The target is a DUF309 domain-containing protein from Deinococcus.

Target sequence: MQERLKKGILLFNARQYWEAHEAWEELWMQATGDDRKALSVLILFAAAMHKRWVHGSLTHRNFHKAQRHLNEIPCLFEGINLCSLKETVWQALSDPEVTPEIPLD

Starting nanobody, numbered sequentially along the chain: QVQLVESGGGLVQAGGSLRLSCAASGSISDENLDGWYRQAPGKQRELVATISSDGLTNYADSVKGRFTISRDNAKNTVYLQMNSLKPEDTAVYYCRHEEAKGGKYFYYWGQGTQVTVSS

The predicted pose of the binder on its target:
């Protein structure tokens, strides 16, 4: 697993969504094709969580952008099930008691 | 400051339709998140549908293509149109309204309305 991908996962799981977003953007700048879309999904999930819980926004625009990318790629990216993560992020945008977690294997 | 009243529940045969309404009264913020949850006996409450303040909707996989959430901002009312109902949809349905005011979040729940789908 690429080091910056893992760094972003650790930050995301620690609820440091802005920092996770930044770590994944560094990878995204070099990525193409399905990998770039998968990184966009992760980046947009982090942006949605940050906007919701740090800035108090009740919009879902970033989440829906992530869904559009996810509809065009496989669920599995570098051992991460993006489709399962999408469901947990959706719940977490509505419920502060739900914390999304990306498993590290 | 916000009161929610659900209506439109009842008994319906499988394959039928119902429309639930959730009327909000009181001081309503322009920035809000509305949703429908359901709870069947002996089960945990589950999220069914949401509509965000920017009008975007999302649904649980079990109801996609059958249920539609909508909002009439002039009436401060959220709807859940339920088509092609199945016995598995039998539950108490709750509307939930969340809004942001002054950097804080406020959560409101309706009293629930029973939906029973017979085979």
């Amino acid at each position: 697993m690429q080091e910056r991908l893992k760094k972003g996962i650790l930050l995301f799981n620690a609820r440091q969504y802005w920092e996770a977003h930044e770590a994944w953007e560094e990878l995204w700048m070099q990525a193409t094709g399905d990998d770039r879309k998968a990184l966009s999904v992760l980046i947009l999930f982090a942006a949605a969580m940050h906007k919701r819980w740090v800035h108090g926004s009740l919009t879902h625009r970033n989440f829906h952008k992530a869904q559009r990318h996810l509809n065009e790629i496989p669920c599995l990216f570098e051992g991460i099930n993006l489709c399962s993560l999408k469901e947990t992020v959706w719940q977490a945008l509505s419920d502060p008691e739900v914390t999304p977690e990306i498993p590290l294997d | 400051q916000v009161q929610l009243v659900e209506s439109g529940g009842g008994l319906v045969q499988a394959g039928g339709s119902l429309r639930l309404s959730c009327a909000a009264s009181g001081s309503i913020s322009d920035e809000n998140l509305d949703g429908w949850y359901r709870q069947a006996p002996g089960k945990q409450r589950e999220l069914v549908a949401t509509i965000s303040s920017d009008g975007l909707t999302n649904y649980a996989d079990s109801v996609k293509g059958r249920f539609t959430i909508s909002r009439d901002n002039a009436k401060n009312t959220v709807y859940l149109q339920m088509n092609s109902l199945k016995p598995e949809d039998t539950a108490v349905y709750y509307c939930r309204h969340e809004e942001a005011k002054g950097g804080k979040y406020f959560y409101y729940w309706g009293q629930g309305t029973q939906v029973t789908v017979s085979s």

All structures and outcomes described here were predicted by a model, and none was checked by experiment.

Trial 1 tried N58L in the binder's CDR2, where the asparagine hydrogen-bonded to target Q67 and packed against target W90. Binding dropped, according to the model. The leucine lay against target F63, H64 and W90, but it could not make the hydrogen bond, and binder L33 lost contact with target S94. The added nonpolar contact apparently did not repay those losses.

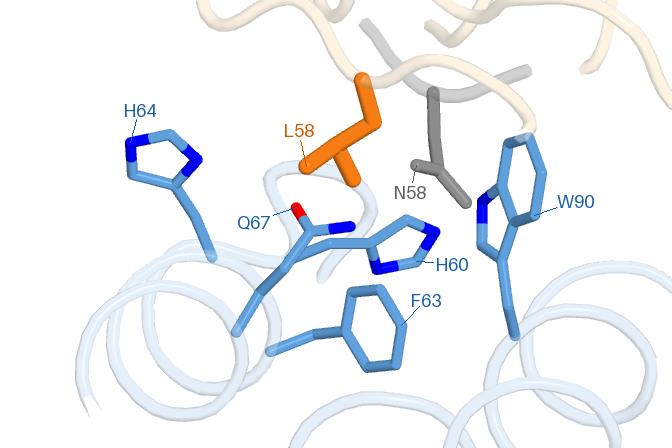
N58L with target H60, F63, H64, Q67 and W90, showing the old side chain in gray, the new one in orange and target residues in blue. Each close-up shows one of several predicted models, with close polar atoms joined by dashes; the text counts only contacts that most of the models share.

Trial 2 made the substitution T50I in CDR2, at a threonine that both hydrogen-bonded to target W90 and rested against it. The predicted outcome was a steep decline in binding. The model could not place this variant on the target with confidence. Isoleucine is larger and has no hydroxyl, so it may have crowded the tryptophan while giving up the hydrogen bond.

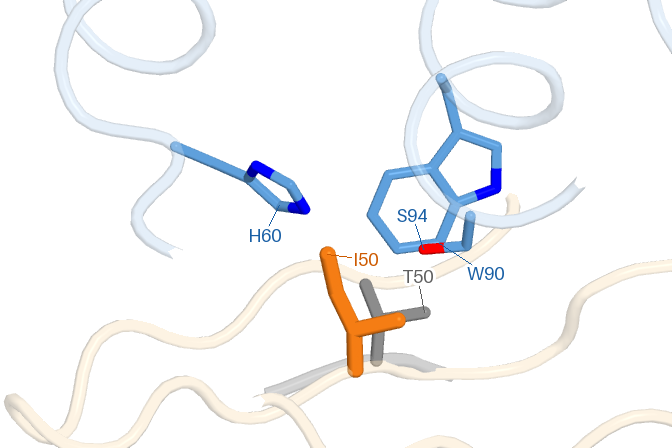
T50I with target H60, W90 and S94.

Trial 3 tested T50S, replacing the same threonine beside target W90. The computed verdict was strongly destabilizing for binding, and again no reliable complex emerged. Serine keeps the hydroxyl but lacks the methyl group, which suggests that hydrogen-bonding ability alone was insufficient and that the branched shape mattered too.

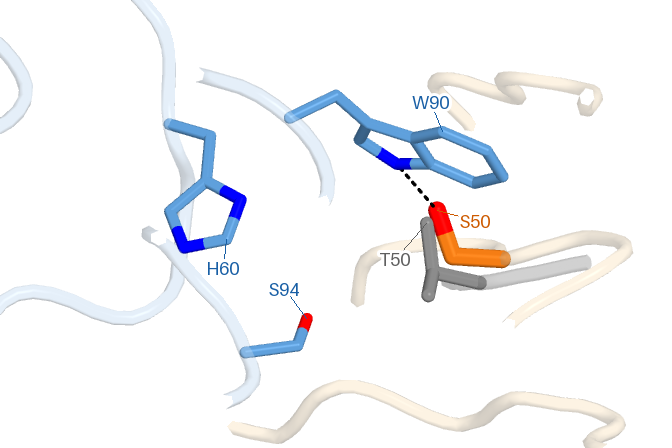
T50S with target H60, W90 and S94.

Trial 4 tried E31D in CDR1, where the glutamate lay against target L58 and hydrogen-bonded to its backbone. Predicted binding rose, and this variant became the parent sequence. The shorter aspartate only grazed target G56 and L58. Binder D54 also lost its salt bridge to target R61, and binder Y105 its hydrogen bonds to target R52. These contacts do not explain the improvement.

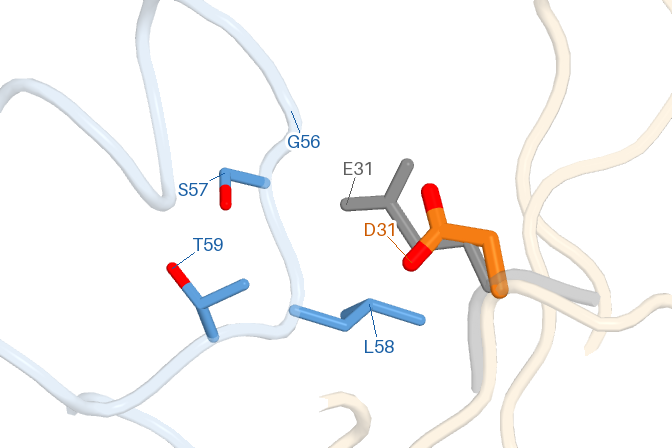
E31D with target G56, S57, L58 and T59.

Trial 5 made the substitution N58L again, now alongside D31, removing the asparagine that bonded to target Q67 and touched target W90. The result was a large decline in modelled binding. The leucine again met target F63, H64 and W90. Salt bridges formed from binder D54 and D61 to target R61 and K86, respectively, but binder S53 lost its backbone pairing with target L58, among other shifts. In both backgrounds, the polar amide seemed the better fit near target Q67.

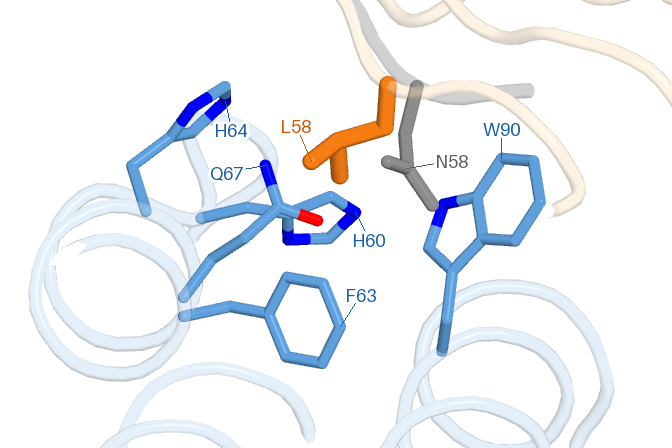
N58L in the D31 background, with target H60, F63, H64, Q67 and W90.

Trial 6 tested L56D in CDR2, at a leucine that packed against target H64. The model judged it severely destabilizing for binding and found no dependable bound arrangement. An aspartate might look attractive with target R61 and R68 nearby. However, it offers little nonpolar surface and is costly to strip of water, which may explain why it could not stand in for leucine.

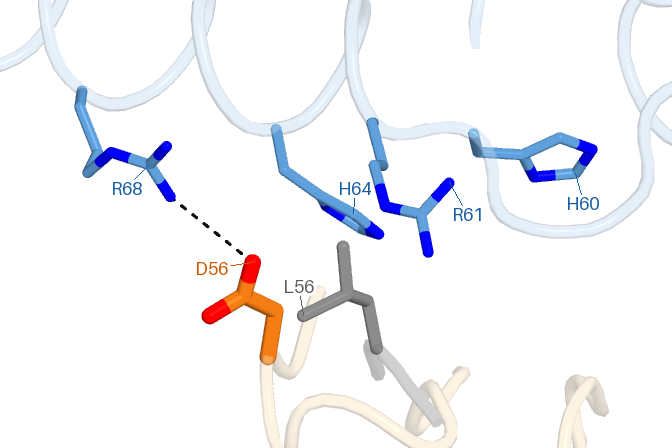
L56D with target H60, R61, H64 and R68.

Trial 7 tried T57V in CDR2, where the threonine's backbone hydrogen-bonded to target H64. Binding fell sharply in the prediction, and the binder's placement became uncertain. Valine has the same backbone groups and nearly the same shape, so the known contact does not account for this. Possibly the threonine hydroxyl helped hold the binder's local conformation.

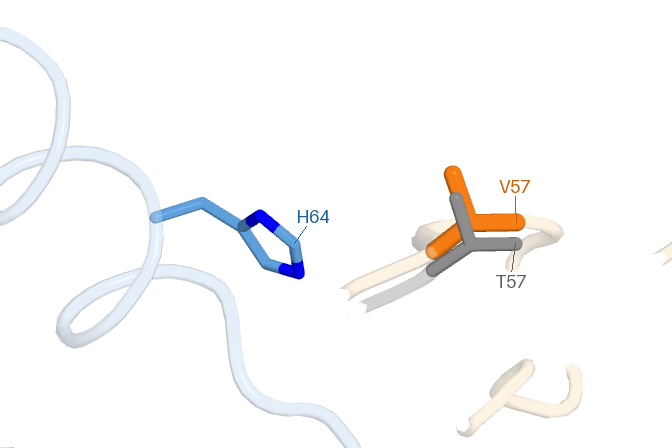
T57V with target H64.

Trial 8 made the substitution D31S, at the CDR1 aspartate that lightly touched target G56 and L58. The expected effect on binding was a decline. The serine only brushed target L58. Binder L33 exchanged target S94 for H60 and binder D54 regained its salt bridge, while binder S52 left target H60 and binder S53 lost its backbone pairing with target L58. Position 31 may have influenced how the neighboring loops sat.

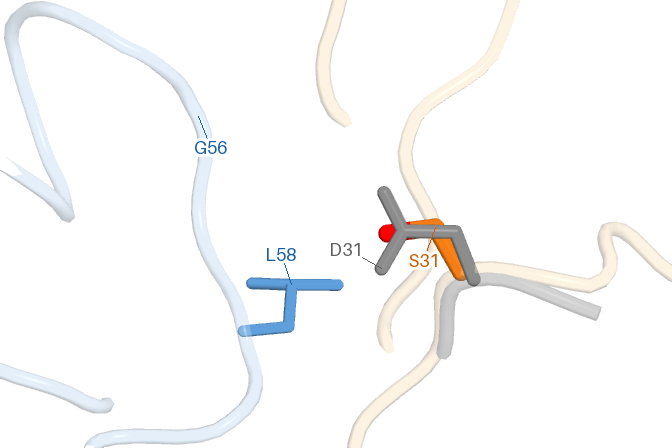
D31S with target G56 and L58.

Trial 9 tested D31N, removing the charge from that aspartate at the edge of target G56 and L58 while keeping its shape. The predicted verdict was destabilizing for binding. The asparagine made the same faint contacts, but binder L33 came away from target L58 and S94, and binder S52 from target H60, despite added salt bridges to target R61 and K86. Since aspartate outperformed glutamate, serine and asparagine, short length and negative charge probably mattered together.

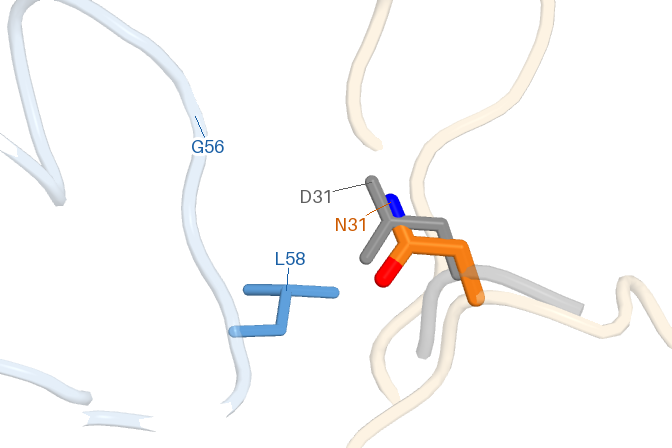
D31N with target G56 and L58.

Trial 10 tried E98L in CDR3, where the glutamate formed a salt bridge with target R52 and lay against target L58. Binding rose, according to the model, and the parent sequence now carried E31D and E98L. The leucine packed against target L58 and P96. Binder D31 gained a hydrogen bond to the target L58 backbone and binder L33 and L56 reached target H60, although binder S52 and S53 lost contacts. A flexible nonpolar side chain likely suited the leucine and proline surface well enough to outweigh the lost salt bridge.

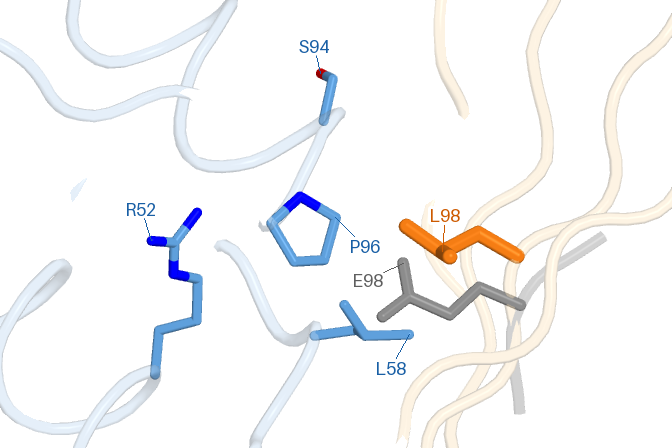
E98L with target R52, L58, S94 and P96.

Trial 11 made the substitution T50V, at the threonine that bonded to and packed against target W90. The computed outcome was a decline in binding. Valine kept the packing but not the hydrogen bond, and binder L56 slipped off target H60. Together with the isoleucine and serine results, obtained on an earlier parent sequence, this suggested that the site needed both threonine's shape and its hydroxyl.

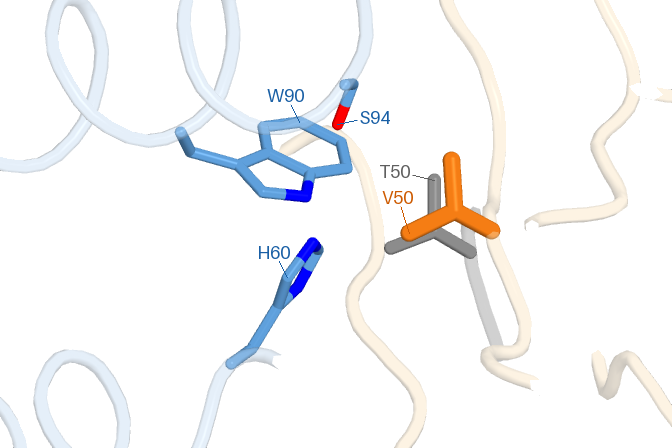
T50V with target H60, W90 and S94.

Trial 12 tested Y105W in CDR3. In the current parent sequence, the tyrosine hydrogen-bonded to the backbone of target R52 and rested on target G56, L58 and P96. The model judged the substitution destabilizing for binding. The tryptophan contacted target R52, G56 and L58, but lost the hydrogen bond and the contact with P96. Its larger ring system probably fitted less well and could not reproduce the hydroxyl's interaction.

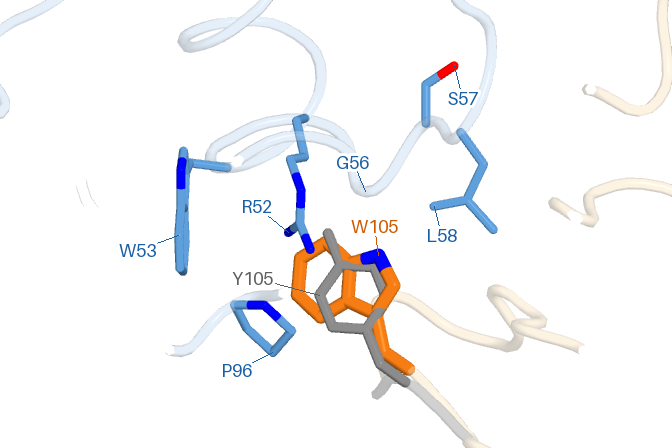
Y105W with target R52, W53, G56, S57, L58 and P96.

Trial 13 tried Y107S in CDR3, where the tyrosine hydrogen-bonded to target D95 and lay against target P96. Predicted binding held about steady, and the parent sequence was kept. The serine made no consistent contact with the target, but binder R96 now met target D95 and formed a salt bridge with it. That new pairing may have compensated for the missing tyrosine.

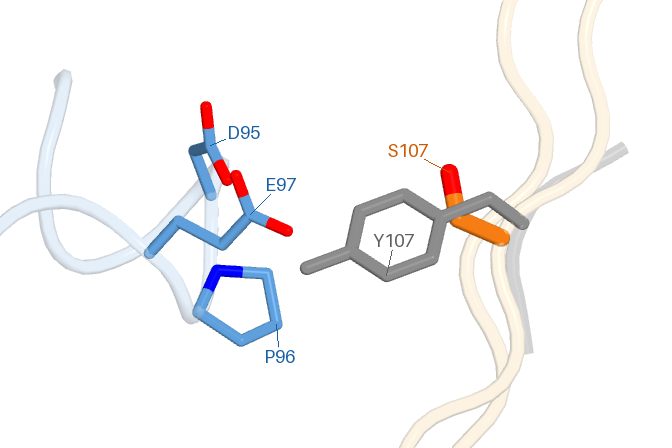
Y107S with target D95, P96 and E97.

Trial 14 made the substitution L33Q in CDR1, at a leucine nestled against target L58, H60 and S94. The modelled outcome for binding was a decline. The glutamine hydrogen-bonded to target H60 and S94 but no longer touched target L58. Binder L56 and N58 lost their contacts with target H60, while binder D54 and D61 gained contacts with target T59 and K86, respectively. The new hydrogen bonds, which must compete with water, seemed a poor exchange for nonpolar packing.

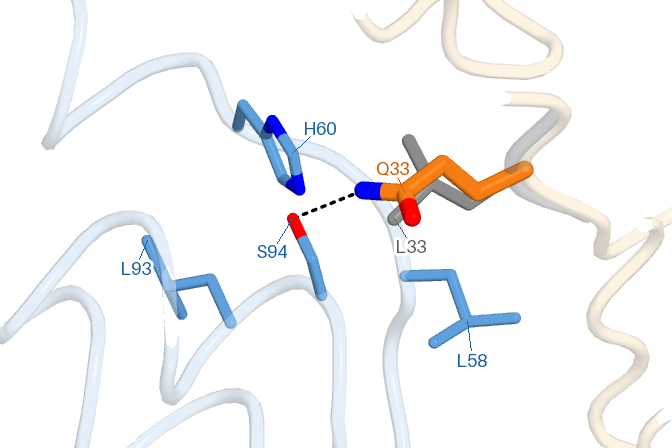
L33Q with target L58, H60, L93 and S94.

Trial 15 tested L98P, replacing the CDR3 leucine that packed against target L58 and P96. The predicted verdict was strongly destabilizing for binding, with no trustworthy placement on the target. Proline has less reach than leucine or glutamate, restricts the backbone and lacks an amide hydrogen. It may have distorted the base of CDR3 as well as removing the packing.

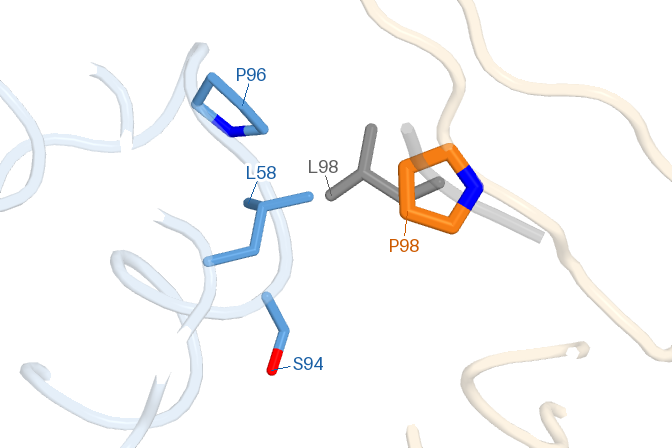
L98P laid onto the earlier design's pose, with target L58, S94 and P96.

Trial 16 tried Y105S, at the CDR3 tyrosine that bonded to the target R52 backbone and covered target G56, L58 and P96. Binding rose in the model, and the substitution was kept. The serine gave up that packing and hydrogen-bonded to target R52. Binder S52 returned to target H60, and binder S53 recovered its packing and backbone pairing with target L58, although binder D31, T57 and N58 lost hydrogen bonds to target L58, H60 or H64. Given the tryptophan result, a small polar residue probably left the binder more room to settle against the target loop.

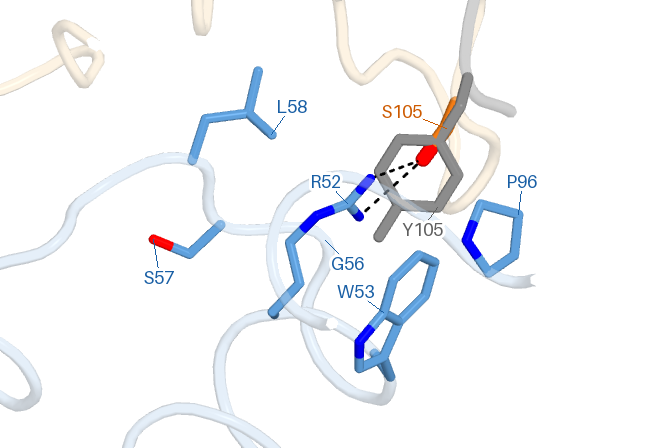
Y105S with target R52, W53, G56, S57, L58 and P96.

The best design overall combined E31D, E98L and Y105S. It was predicted to bind far better than the starting nanobody, and its interface was modelled with confidence.

Final sequence: QVQLVESGGGLVQAGGSLRLSCAASGSISDDNLDGWYRQAPGKQRELVATISSDGLTNYADSVKGRFTISRDNAKNTVYLQMNSLKPEDTAVYYCRHLEAKGGKSFYYWGQGTQVTVSS

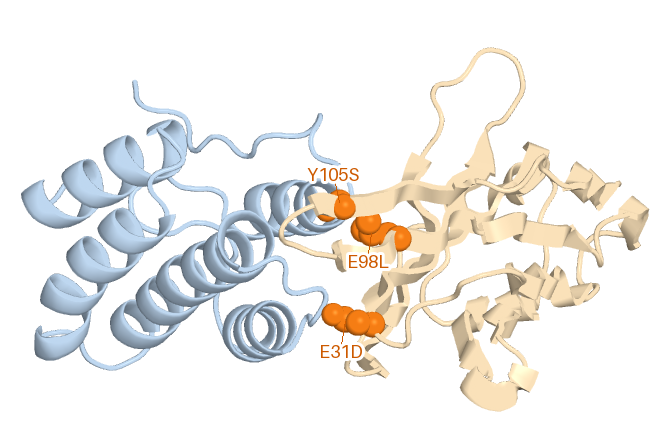
The final complex, with the target in pale blue, the binder in pale orange and the side chains that differ from the start as orange spheres.

The predictions favored a binder that engaged both the target loop from L58 to H60 and the helical surface around W90. At the loop, they favored leucines at binder positions 33 and 98 against target L58, with binder S53 pairing to its backbone and binder D54 hydrogen-bonding to the backbone of target H60 and R61. On the helices, they favored threonine at binder position 50 for both shape and hydrogen bonding to target W90, asparagine at 58 for target Q67, leucine at 56 against target H64, and threonine at 57. Toward the edge, they preferred aspartate at binder position 31 and a small serine at 105 facing target R52, while 107 tolerated serine in the one background tested.

The predictions argued against charged or polar replacements for the binder leucines at 33 and 56, nonpolar replacements at 50, 57 and 58, serine at 50, proline at 98 and extra bulk at 105. Added salt bridges often accompanied weaker predicted binding, so the model appeared to favor close nonpolar fit and well-placed hydrogen bonds over additional charge pairs.